The target is a ThiI AANH domain-containing protein from a Candidatus Aenigmatarchaeota archaeon.

Target sequence: MRKHYILHITSDYMMPKTICLVSGGIDSPVAAALMSKRFEIIPLHFNHYPFYCEESFALAMKVLERLKEITGFKTLVIVPWGRVLKRIHHELRDRRYACVLCRRAMLDAACRVAKIFDASSITTGEALGQKASQTLENLNAISHGIDCTIERPLIGMDKDEIVKISKELDLYMDKHVGCCKAVPEFPKTRTSPKIVSKLYEELNLGEAVSEAVSRIYKSTGDVHQAYMEYMKIMMGEDFG

The starting design is a 67-residue minibinder: DDDDDDDGFSRKERIKALIKMIIIGLKMAKDPDDPDSKEFRKKLKELLKLLKELGDDNDEEINKLLN

The two are predicted to dock like this:
């Protein structure tokens, strides 16, 4: 066997990357930590400024600091999500679809970010039956047409299992805030890919997602510093 | 002032959101005297003054965070 053939093959091996959607909630940081055993994780956080973002952004950054201590992740991505939320809030007639459409848009955005970072997949903390919008039918509807692999490491776990892992990994906080506070009184628990796709096109959410992804913030440093720097960006955009 | 724009929030609401995030971020800082925290305390004063000039200095949620 030739020496240079062996060296070429062994020098090209790299751990695959996954984009991990991470909020200040309990589930998504646990999903990211589990994936870090086999993947180079790149956490992705959707910043809702100026919508109901105050506690959720700060708490998510706190969670991400601990996740970095556990996993050693190198790169954090922040996606400005306010204009996508505005599009849904202003233009969606049937508010029952708000969370389903937001989640579909987040998967779309994460998949686009995965292409930018040459990641082989995206990862969510979704688990069946834990939220009104996390039914099998809704997971299928939001995933339809997404052009990348979606890893759902928590899909079959119950809440007690996830909380136990969260505490064992020291990711459990005194308070947790998920990514969406605009839950309608009667959220859709069953929908179809056709309905979601139709609404997605009617609101032109693909365009809104493309714009959001074009404005991502990438940090390779301290998470608290990334929080402070992103605050400067938000202030500059609105008051600069 | 005109709050009927398409984004669903006014300049006052954006200022309030920034104020709340700055206060929470400052409470989370490990060293209250670091340069970023000092810069953000200055920005907080500027934003509070601007909110007062816009006639909205009695927000209960902001007052609770300041205490």
């Amino acid at each position: 066997m030739r020496k240079h053939y062996i060296l070429h093959i062994t020098s090209d091996y790299m751990m695959p990357k996954t984009i991990c959607l991470v909020s200040g909630g309990i589930d998504s940081p646990v999903a990211a930590a589990l994936m870090s055993k086999r993947f180079e994780i790149i956490p992705l956080h959707f910043n809702h400024y100026p919508f109901y973002c105050e506690e959720s952004f700060a708490l998510a950054m706190k969670v991400l600091e601990r996740l970095k201590e556990i996993t050693g992740f190198k790169t954090l991505v922040i996606v400005p999500w306010g204009r996508v939320l505005k599009r849904i809030h202003h233009e969606l007639r049937d508010r029952r679809y708000a969370c389903v459409l937001c989640r579909r848009a987040m998967l779309d955005a994460a998949c686009r970010v995965a292409k930018i970072f040459d990641a082989s997949s995206i990862t969510t903390g979704e688990a069946l039956g834990q939220k009104a919008s996390q039914t099998l039918e809704n997971l299928n509807a939001i995933s339809h047409g997404i052009d990348c692999t979606i890893e759902r490491p928590l899909i079959g776990m119950d809440k007690d299992e996830i909380v136990k892992i969260s505490k064992e990994l020291d990711l459990y906080m005194d308070k947790h805030v998920g990514c969406c506070k605009a839950v309608p009184e009667f959220p859709k628990t069953r929908t179809s890919p056709k309905i979601v796709s139709k609404l997605y096109e009617e609101l032109n959410l693909g365009e809104a997602v493309s714009e959001a992804v074009s404005r991502i913030y990438k940090s390779t440093g301290d998470v608290h510093q990334a929080y402070m720097e992103y605050m400067k960006i938000m202030m500059g955009e609105d008051f600069g | 002032d005109d709050d009927d724009d398409d984004d669903g929030f006014s300049r006052k609401e954006r200022i309030k959101a920034l104020i709340k995030m700055i206060i929470i971020g400052l409470k989370m800082a490990k060293d209250p005297d670091d340069p970023d925290s000092k810069e953000f305390r200055k920005k907080l004063k500027e934003l509070l003054k601007l909110l007062k000039e816009l006639g909205d200095d009695n927000d209960e949620e902001i007052n609770k965070l300041l205490n």

The site spans the target's Tyr49–Tyr52 loop and helical stretches around Glu54–Glu65, Gly82–Lys86 and His224–Phe239. Nothing here is measured in a lab: the structures are predicted, and each effect is judged from the modelled interface. Each mutant is compared with its parent, the best design so far.

## Mutant 1

Binder Asp7, in a loop, rests against target Lys86. Is D7E worth keeping for binding?

Prediction: Not especially; binding barely changes. Glu7 keeps the negative charge and still reaches Lys86, through a backbone hydrogen bond. The parent stays.

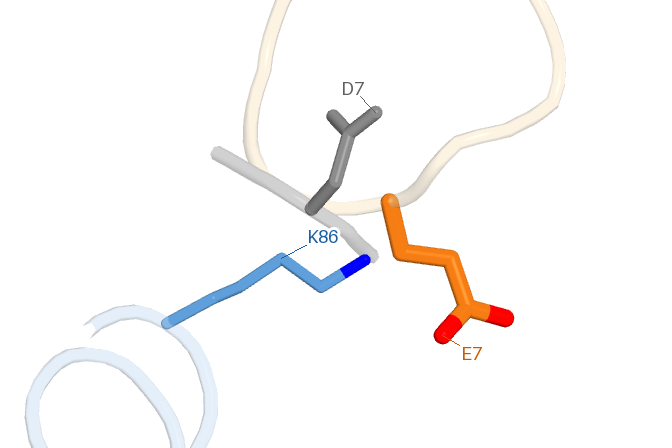
D7E beside target Lys86, with the old side chain gray, the new one orange and target residues blue. The close-ups each come from a single predicted structure, whose polar contacts are dashed; a bond that most other predictions lack is treated as absent in the text.

## Mutant 2

Binder Phe9 touches target Pro50 and Phe51; in the binder's first helix, Ala17 touches target Tyr49, and Ile24 meets target Glu54 and Ala58. Does F9T/A17L/I24K make a better or a worse binder?

Prediction: Neither; it stays comparable. Thr9 only grazes its old partners, while Leu17 adds target Pro50, Cys53 and Glu54, and Lys24 adds target Glu55. Gains and losses may cancel, and the parent stays.

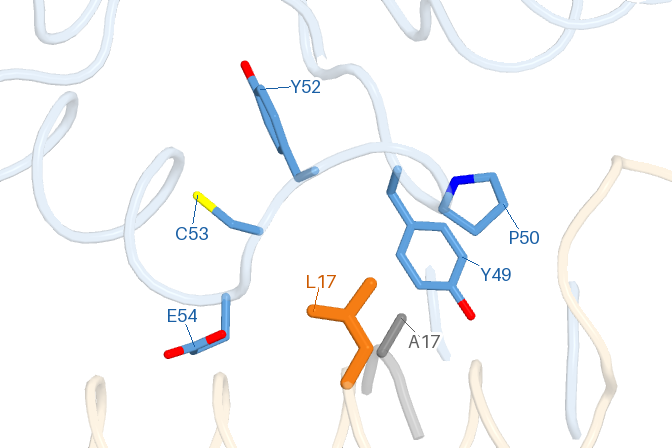
A17L with target Tyr49, Pro50, Cys53 and Glu54.

## Mutant 3

Binder Lys20 lies against target Glu54. Does binding survive K20F intact?

Prediction: Yes, about intact. Phe20 leans on target Tyr52 instead, apparently an even trade. The substitution is dropped.

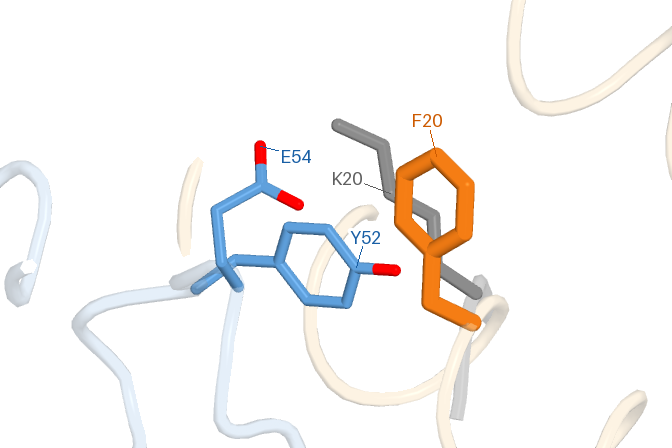
K20F with target Tyr52 and Glu54.

## Mutant 4

Binder Leu18, in the first helix, packs against target Tyr49, Met235 and Phe239. Would L18M be worth adopting?

Prediction: Yes, binding improves. Met18 keeps those partners and adds target Met234, probably because its longer, flexible side chain fills this hydrophobic hollow better. The binder's Asp7 also gains a salt bridge to target Arg83. This becomes the parent.

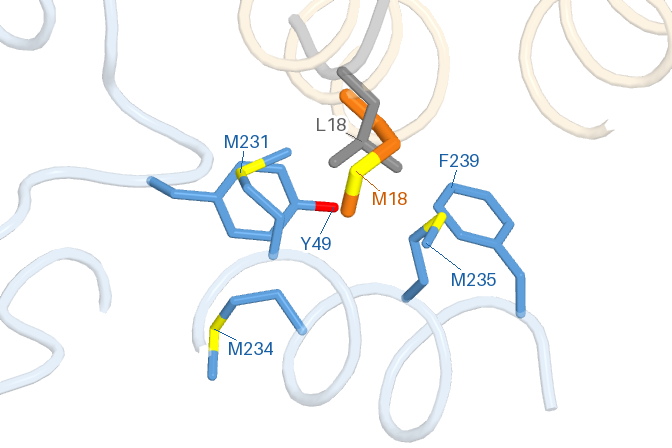
L18M among target Tyr49, Met231, Met234, Met235 and Phe239.

## Mutant 5

Binder Asp7 now pairs with target Arg83. Is the binder better or worse with D7Y?

Prediction: Neither. Tyr7 gives up the salt bridge and merely brushes target Phe51, suggesting that the pairing is dispensable. The parent stays.

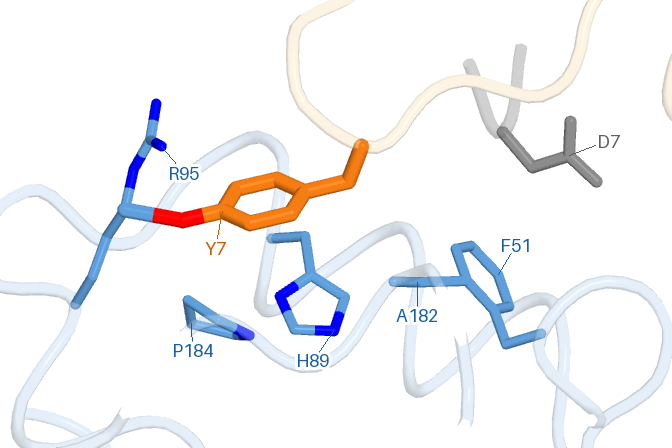
D7Y near target Phe51, with the old binder laid onto the new pose.

## Mutant 6

Binder Gly25, in the first helix, makes a backbone hydrogen bond to target His224. Does binding hold up under G25V?

Prediction: Yes, and it improves greatly. Val25 keeps that bond and nestles against target Phe57, Met61 and Met231, likely filling a nonpolar space that glycine leaves empty. This becomes the parent.

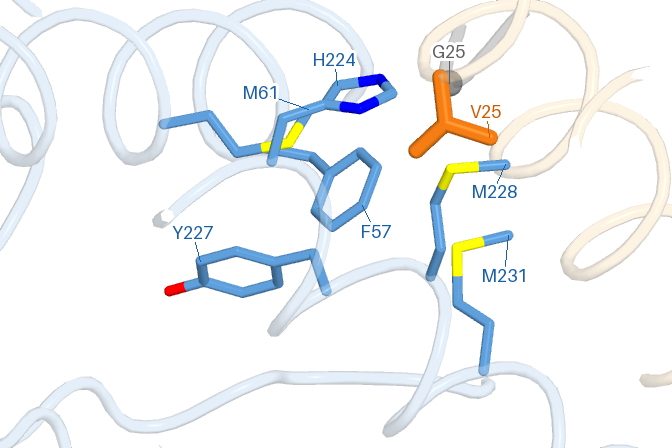
G25V with target Phe57, Met61, His224 and Met231.

## Mutant 7

Binder Met18 sits in its hollow, Ile22 touches target Met231, and second-helix Phe40 covers target Met228, Met231, Lys232 and Met235. Is M18V/I22W/F40I worth keeping?

Prediction: No, binding declines sharply. Val18 loses target Met234 and Phe239, and Ile40 hardly reaches Met228, although Trp22 spreads across Met228, Met231 and Met235. Lost packing is a plausible cause, but no single substitution can be blamed. The parent stays.

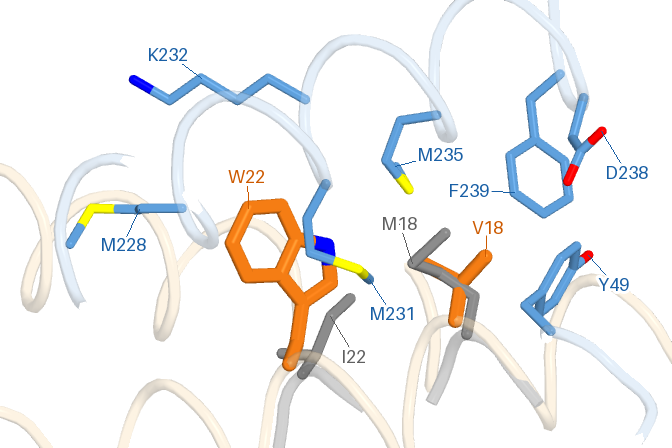
M18V and I22W with target Tyr49, Met228, Met231, Met235 and Phe239.

## Mutant 8

Binder Asp4, in a loop, has no stable target contact; first-helix Ile15 touches target Phe239; and third-helix Glu61 lies near the like-charged target Glu54. Does D4I/I15A/E61D give a better or a worse binder?

Prediction: A better binder. Ile4 makes no lasting contact, Ala15 still touches Phe239, and the shorter Asp61 no longer approaches Glu54. Binder Leu50 also joins Phe239. Less repulsion or a closer fit may help, though the effects cannot be separated. All three substitutions enter the parent.

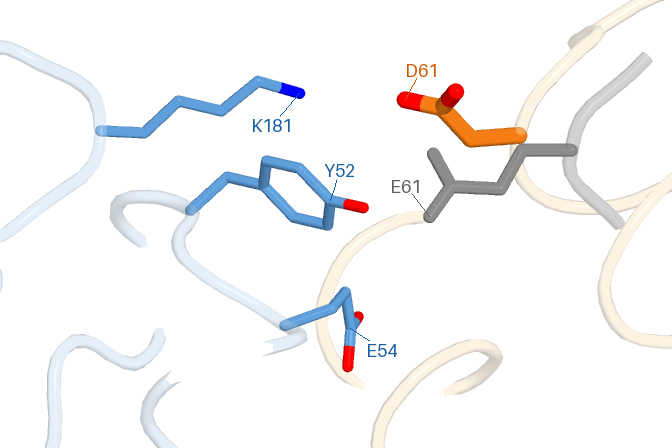
E61D with target Tyr52, Glu54 and Lys181.

## Mutant 9

Binder Val25 packs against target Phe57, Met61 and Met231. Does binding survive V25Q intact?

Prediction: No, it weakens. Gln25 leaves those residues for target Tyr227 and Met228, hydrogen-bonding to the tyrosine. The polar bond apparently cannot replace the hydrophobic fit, and Val25 stays.

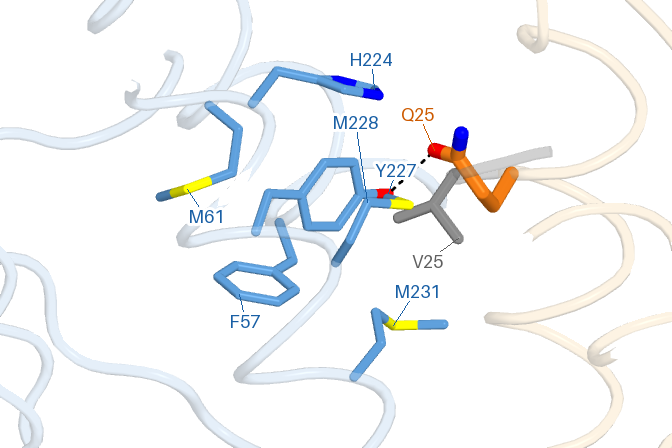
V25Q with target Phe57, Met61, Tyr227, Met228 and Met231.

## Mutant 10

In this parent, binder Lys20 rests on target Tyr52. Would K20E be worth adopting?

Prediction: Not especially; binding barely changes. Glu20 keeps that contact despite lying near the negative target Glu54. As with phenylalanine, the position seems permissive. The parent stays.

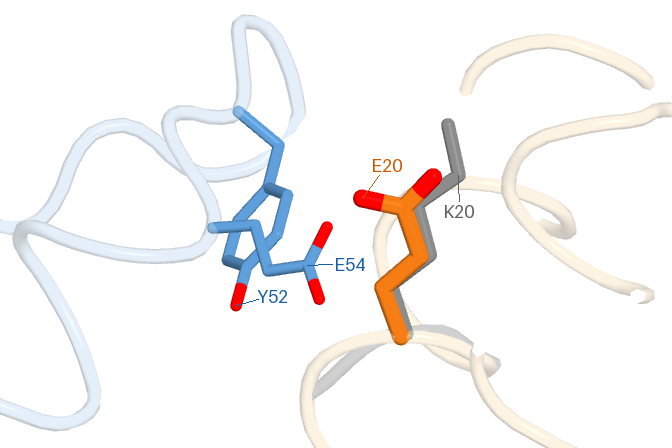
K20E near target Tyr52 and Glu54.

## Mutant 11

Binder Ala17 sits against target Tyr49 and Pro50. Does A17K make the binder better or worse?

Prediction: Worse. Lys17 gains a salt bridge to target Glu54 and a hydrogen bond to the backbone of target Tyr52, but loses Pro50. The binder's loop also loses contacts around target Gly82–Lys86. A long, charged side chain may shift the fit, so Ala17 stays.

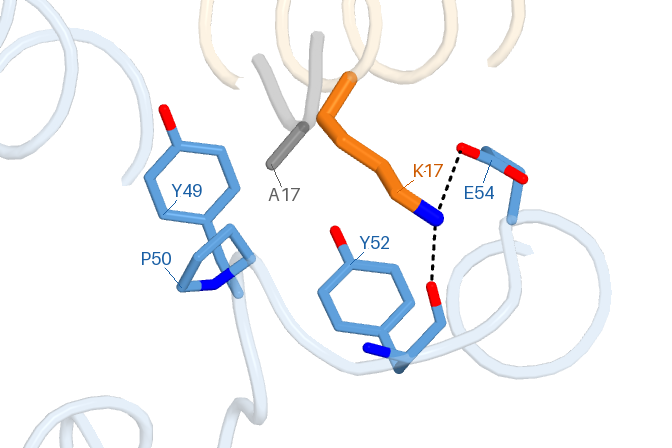
A17K with target Tyr49, Pro50, Tyr52 and Glu54.

## Mutant 12

Binder Met18 now touches target Tyr49, Met231, Met234, Met235 and Phe239. Does binding hold up under M18Q?

Prediction: No, it weakens greatly. Gln18 hydrogen-bonds to Tyr49 but loses Met231, Met234 and Phe239. Glutamine is close to methionine in size, so its polarity is the likely problem. Met18 stays.

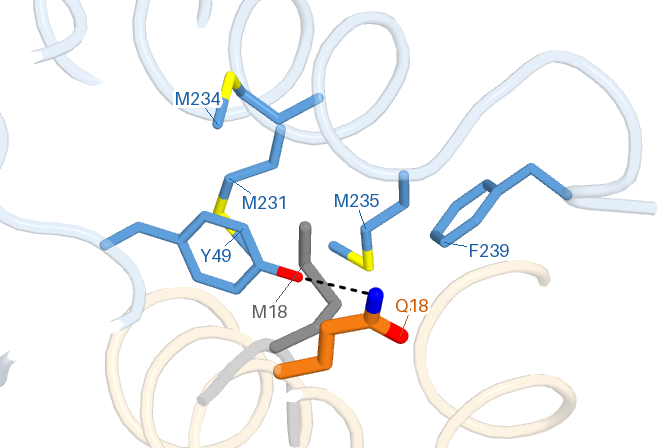
M18Q among target Tyr49, Met231, Met234, Met235 and Phe239.

## Mutant 13

Binder Arg11, early in the first helix, only grazes target Phe239. Is R11L worth keeping?

Prediction: Not especially; binding is much the same. Leu11 packs against the ring, but this probably peripheral contact seems to add little. The parent stays.

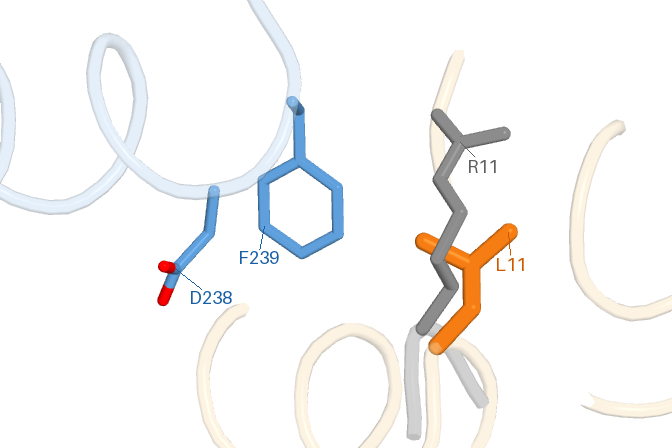
R11L beside target Asp238 and Phe239.

## Mutant 14

Binder Arg14, in the first helix, touches target Pro50 and Phe239 and forms a salt bridge with target Asp238, while lying near the positive target Arg83. Is the binder better or worse with R14E?

Prediction: Worse. Glu14 finds a salt bridge to target Lys86, but loses Phe239 and sets a negative charge beside Asp238. That repulsion and the lost contacts likely outweigh the new pairing. Arg14 stays.

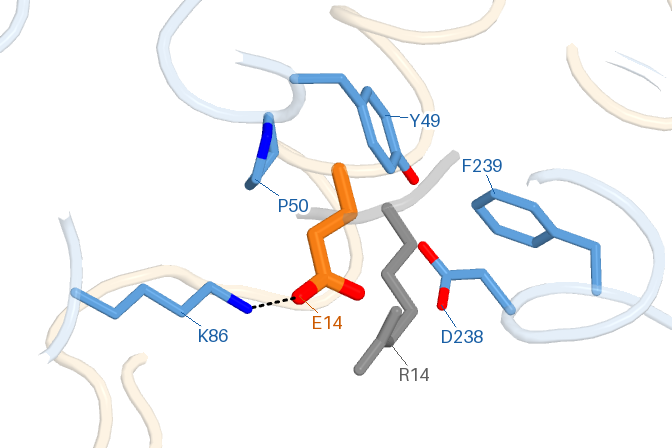
R14E with target Pro50, Lys86, Asp238 and Phe239.

## Mutant 15

Binder Leu47, in the second helix, packs against target Phe239. Does binding survive L47A intact?

Prediction: No, it weakens. Ala47 makes no stable target contact, and binder Leu50 also loses Phe239. Alanine is probably too short to reach the ring. The parent stays.

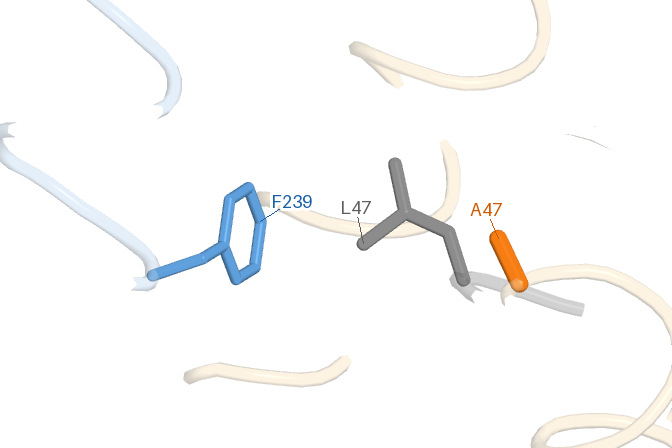
L47A near target Phe239.

## Mutant 16

The parent again offers Leu47 against target Phe239. Would L47V be worth adopting?

Prediction: No, binding declines sharply. Val47 also fails to reach the ring. The contacts do not explain why it fares worse than alanine, though valine's branching near the backbone suits helices poorly. Leu47 stays.

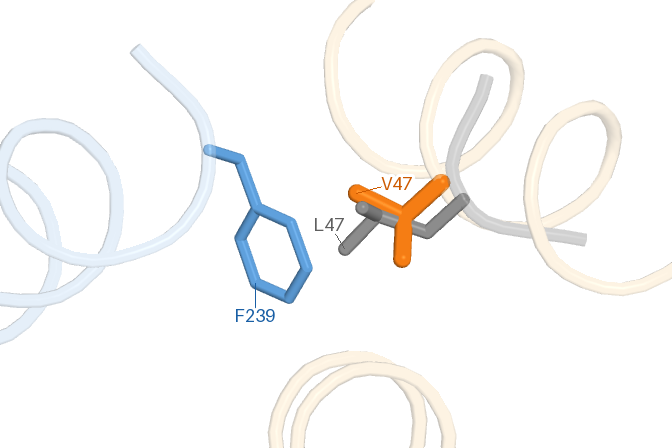
L47V near target Phe239.

## Mutant 17

Binder Phe40 covers target Met228, Met231, Lys232 and Met235. Does F40H give a better or a worse binder?

Prediction: A worse binder. His40 hydrogen-bonds to the Met228 backbone but loses Met231 and Lys232. Its smaller, more polar ring likely suits this methionine-rich surface less well. Phe40 stays.

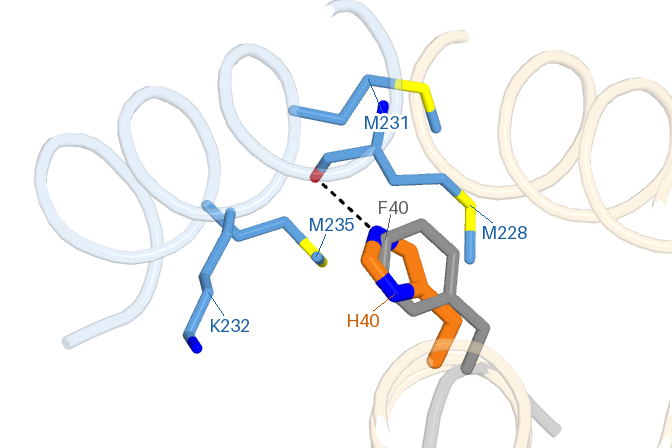
F40H with target Met228, Met231, Lys232 and Met235.

## Mutant 18

Binder Ala17 touches target Tyr49 and Pro50. Does binding hold up under A17S?

Prediction: Yes, about intact. Ser17 keeps both contacts, probably because it is nearly alanine's size. The parent stays.

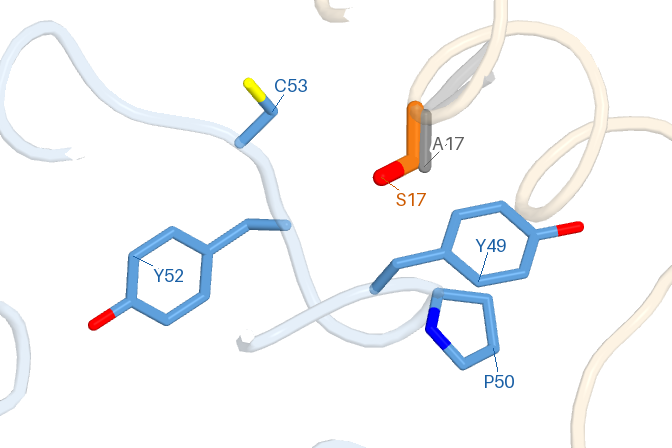
A17S with target Tyr49 and Pro50.

## What the target wants

The best design is mutant 8, which carries D4I/I15A/L18M/G25V/E61D. It has a confidently modelled interface and is predicted to bind far better than the start.

Final sequence: DDDIDDDGFSRKERAKAMIKMIIIVLKMAKDPDDPDSKEFRKKLKELLKLLKELGDDNDEDINKLLN

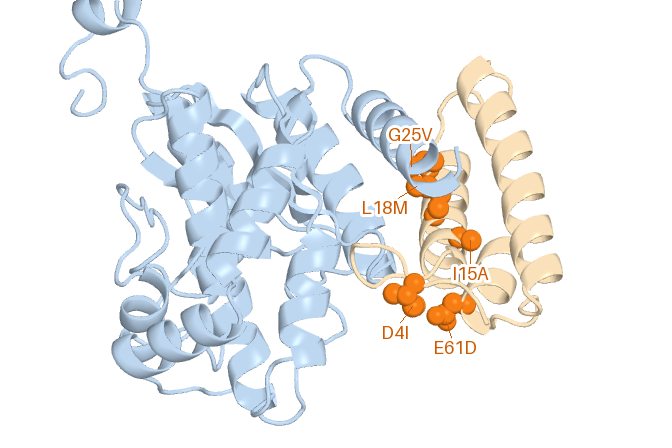
The final complex, with the target pale blue, the binder pale orange and side chains that differ from the start as orange spheres.

The predictions favor well-fitted hydrophobic side chains on the binder's first two helices. Binder position 18 prefers methionine, reaching between target Tyr49 and the Met231–Phe239 stretch, and position 25 prefers valine against target Phe57, Met61 and Met231. Binder Phe40 should cover the target's methionines, Leu47 should reach target Phe239, and Arg14 should pair with target Asp238.

Binder positions 7, 11 and 20 tolerate the substitutions tried, and position 17 accepts alanine or serine. The predictions disfavor lysine at 17, glutamate at 14, shorter side chains at 47 and polar replacements at 18, 25 and 40, where new hydrogen bonds do not appear to repay the lost packing.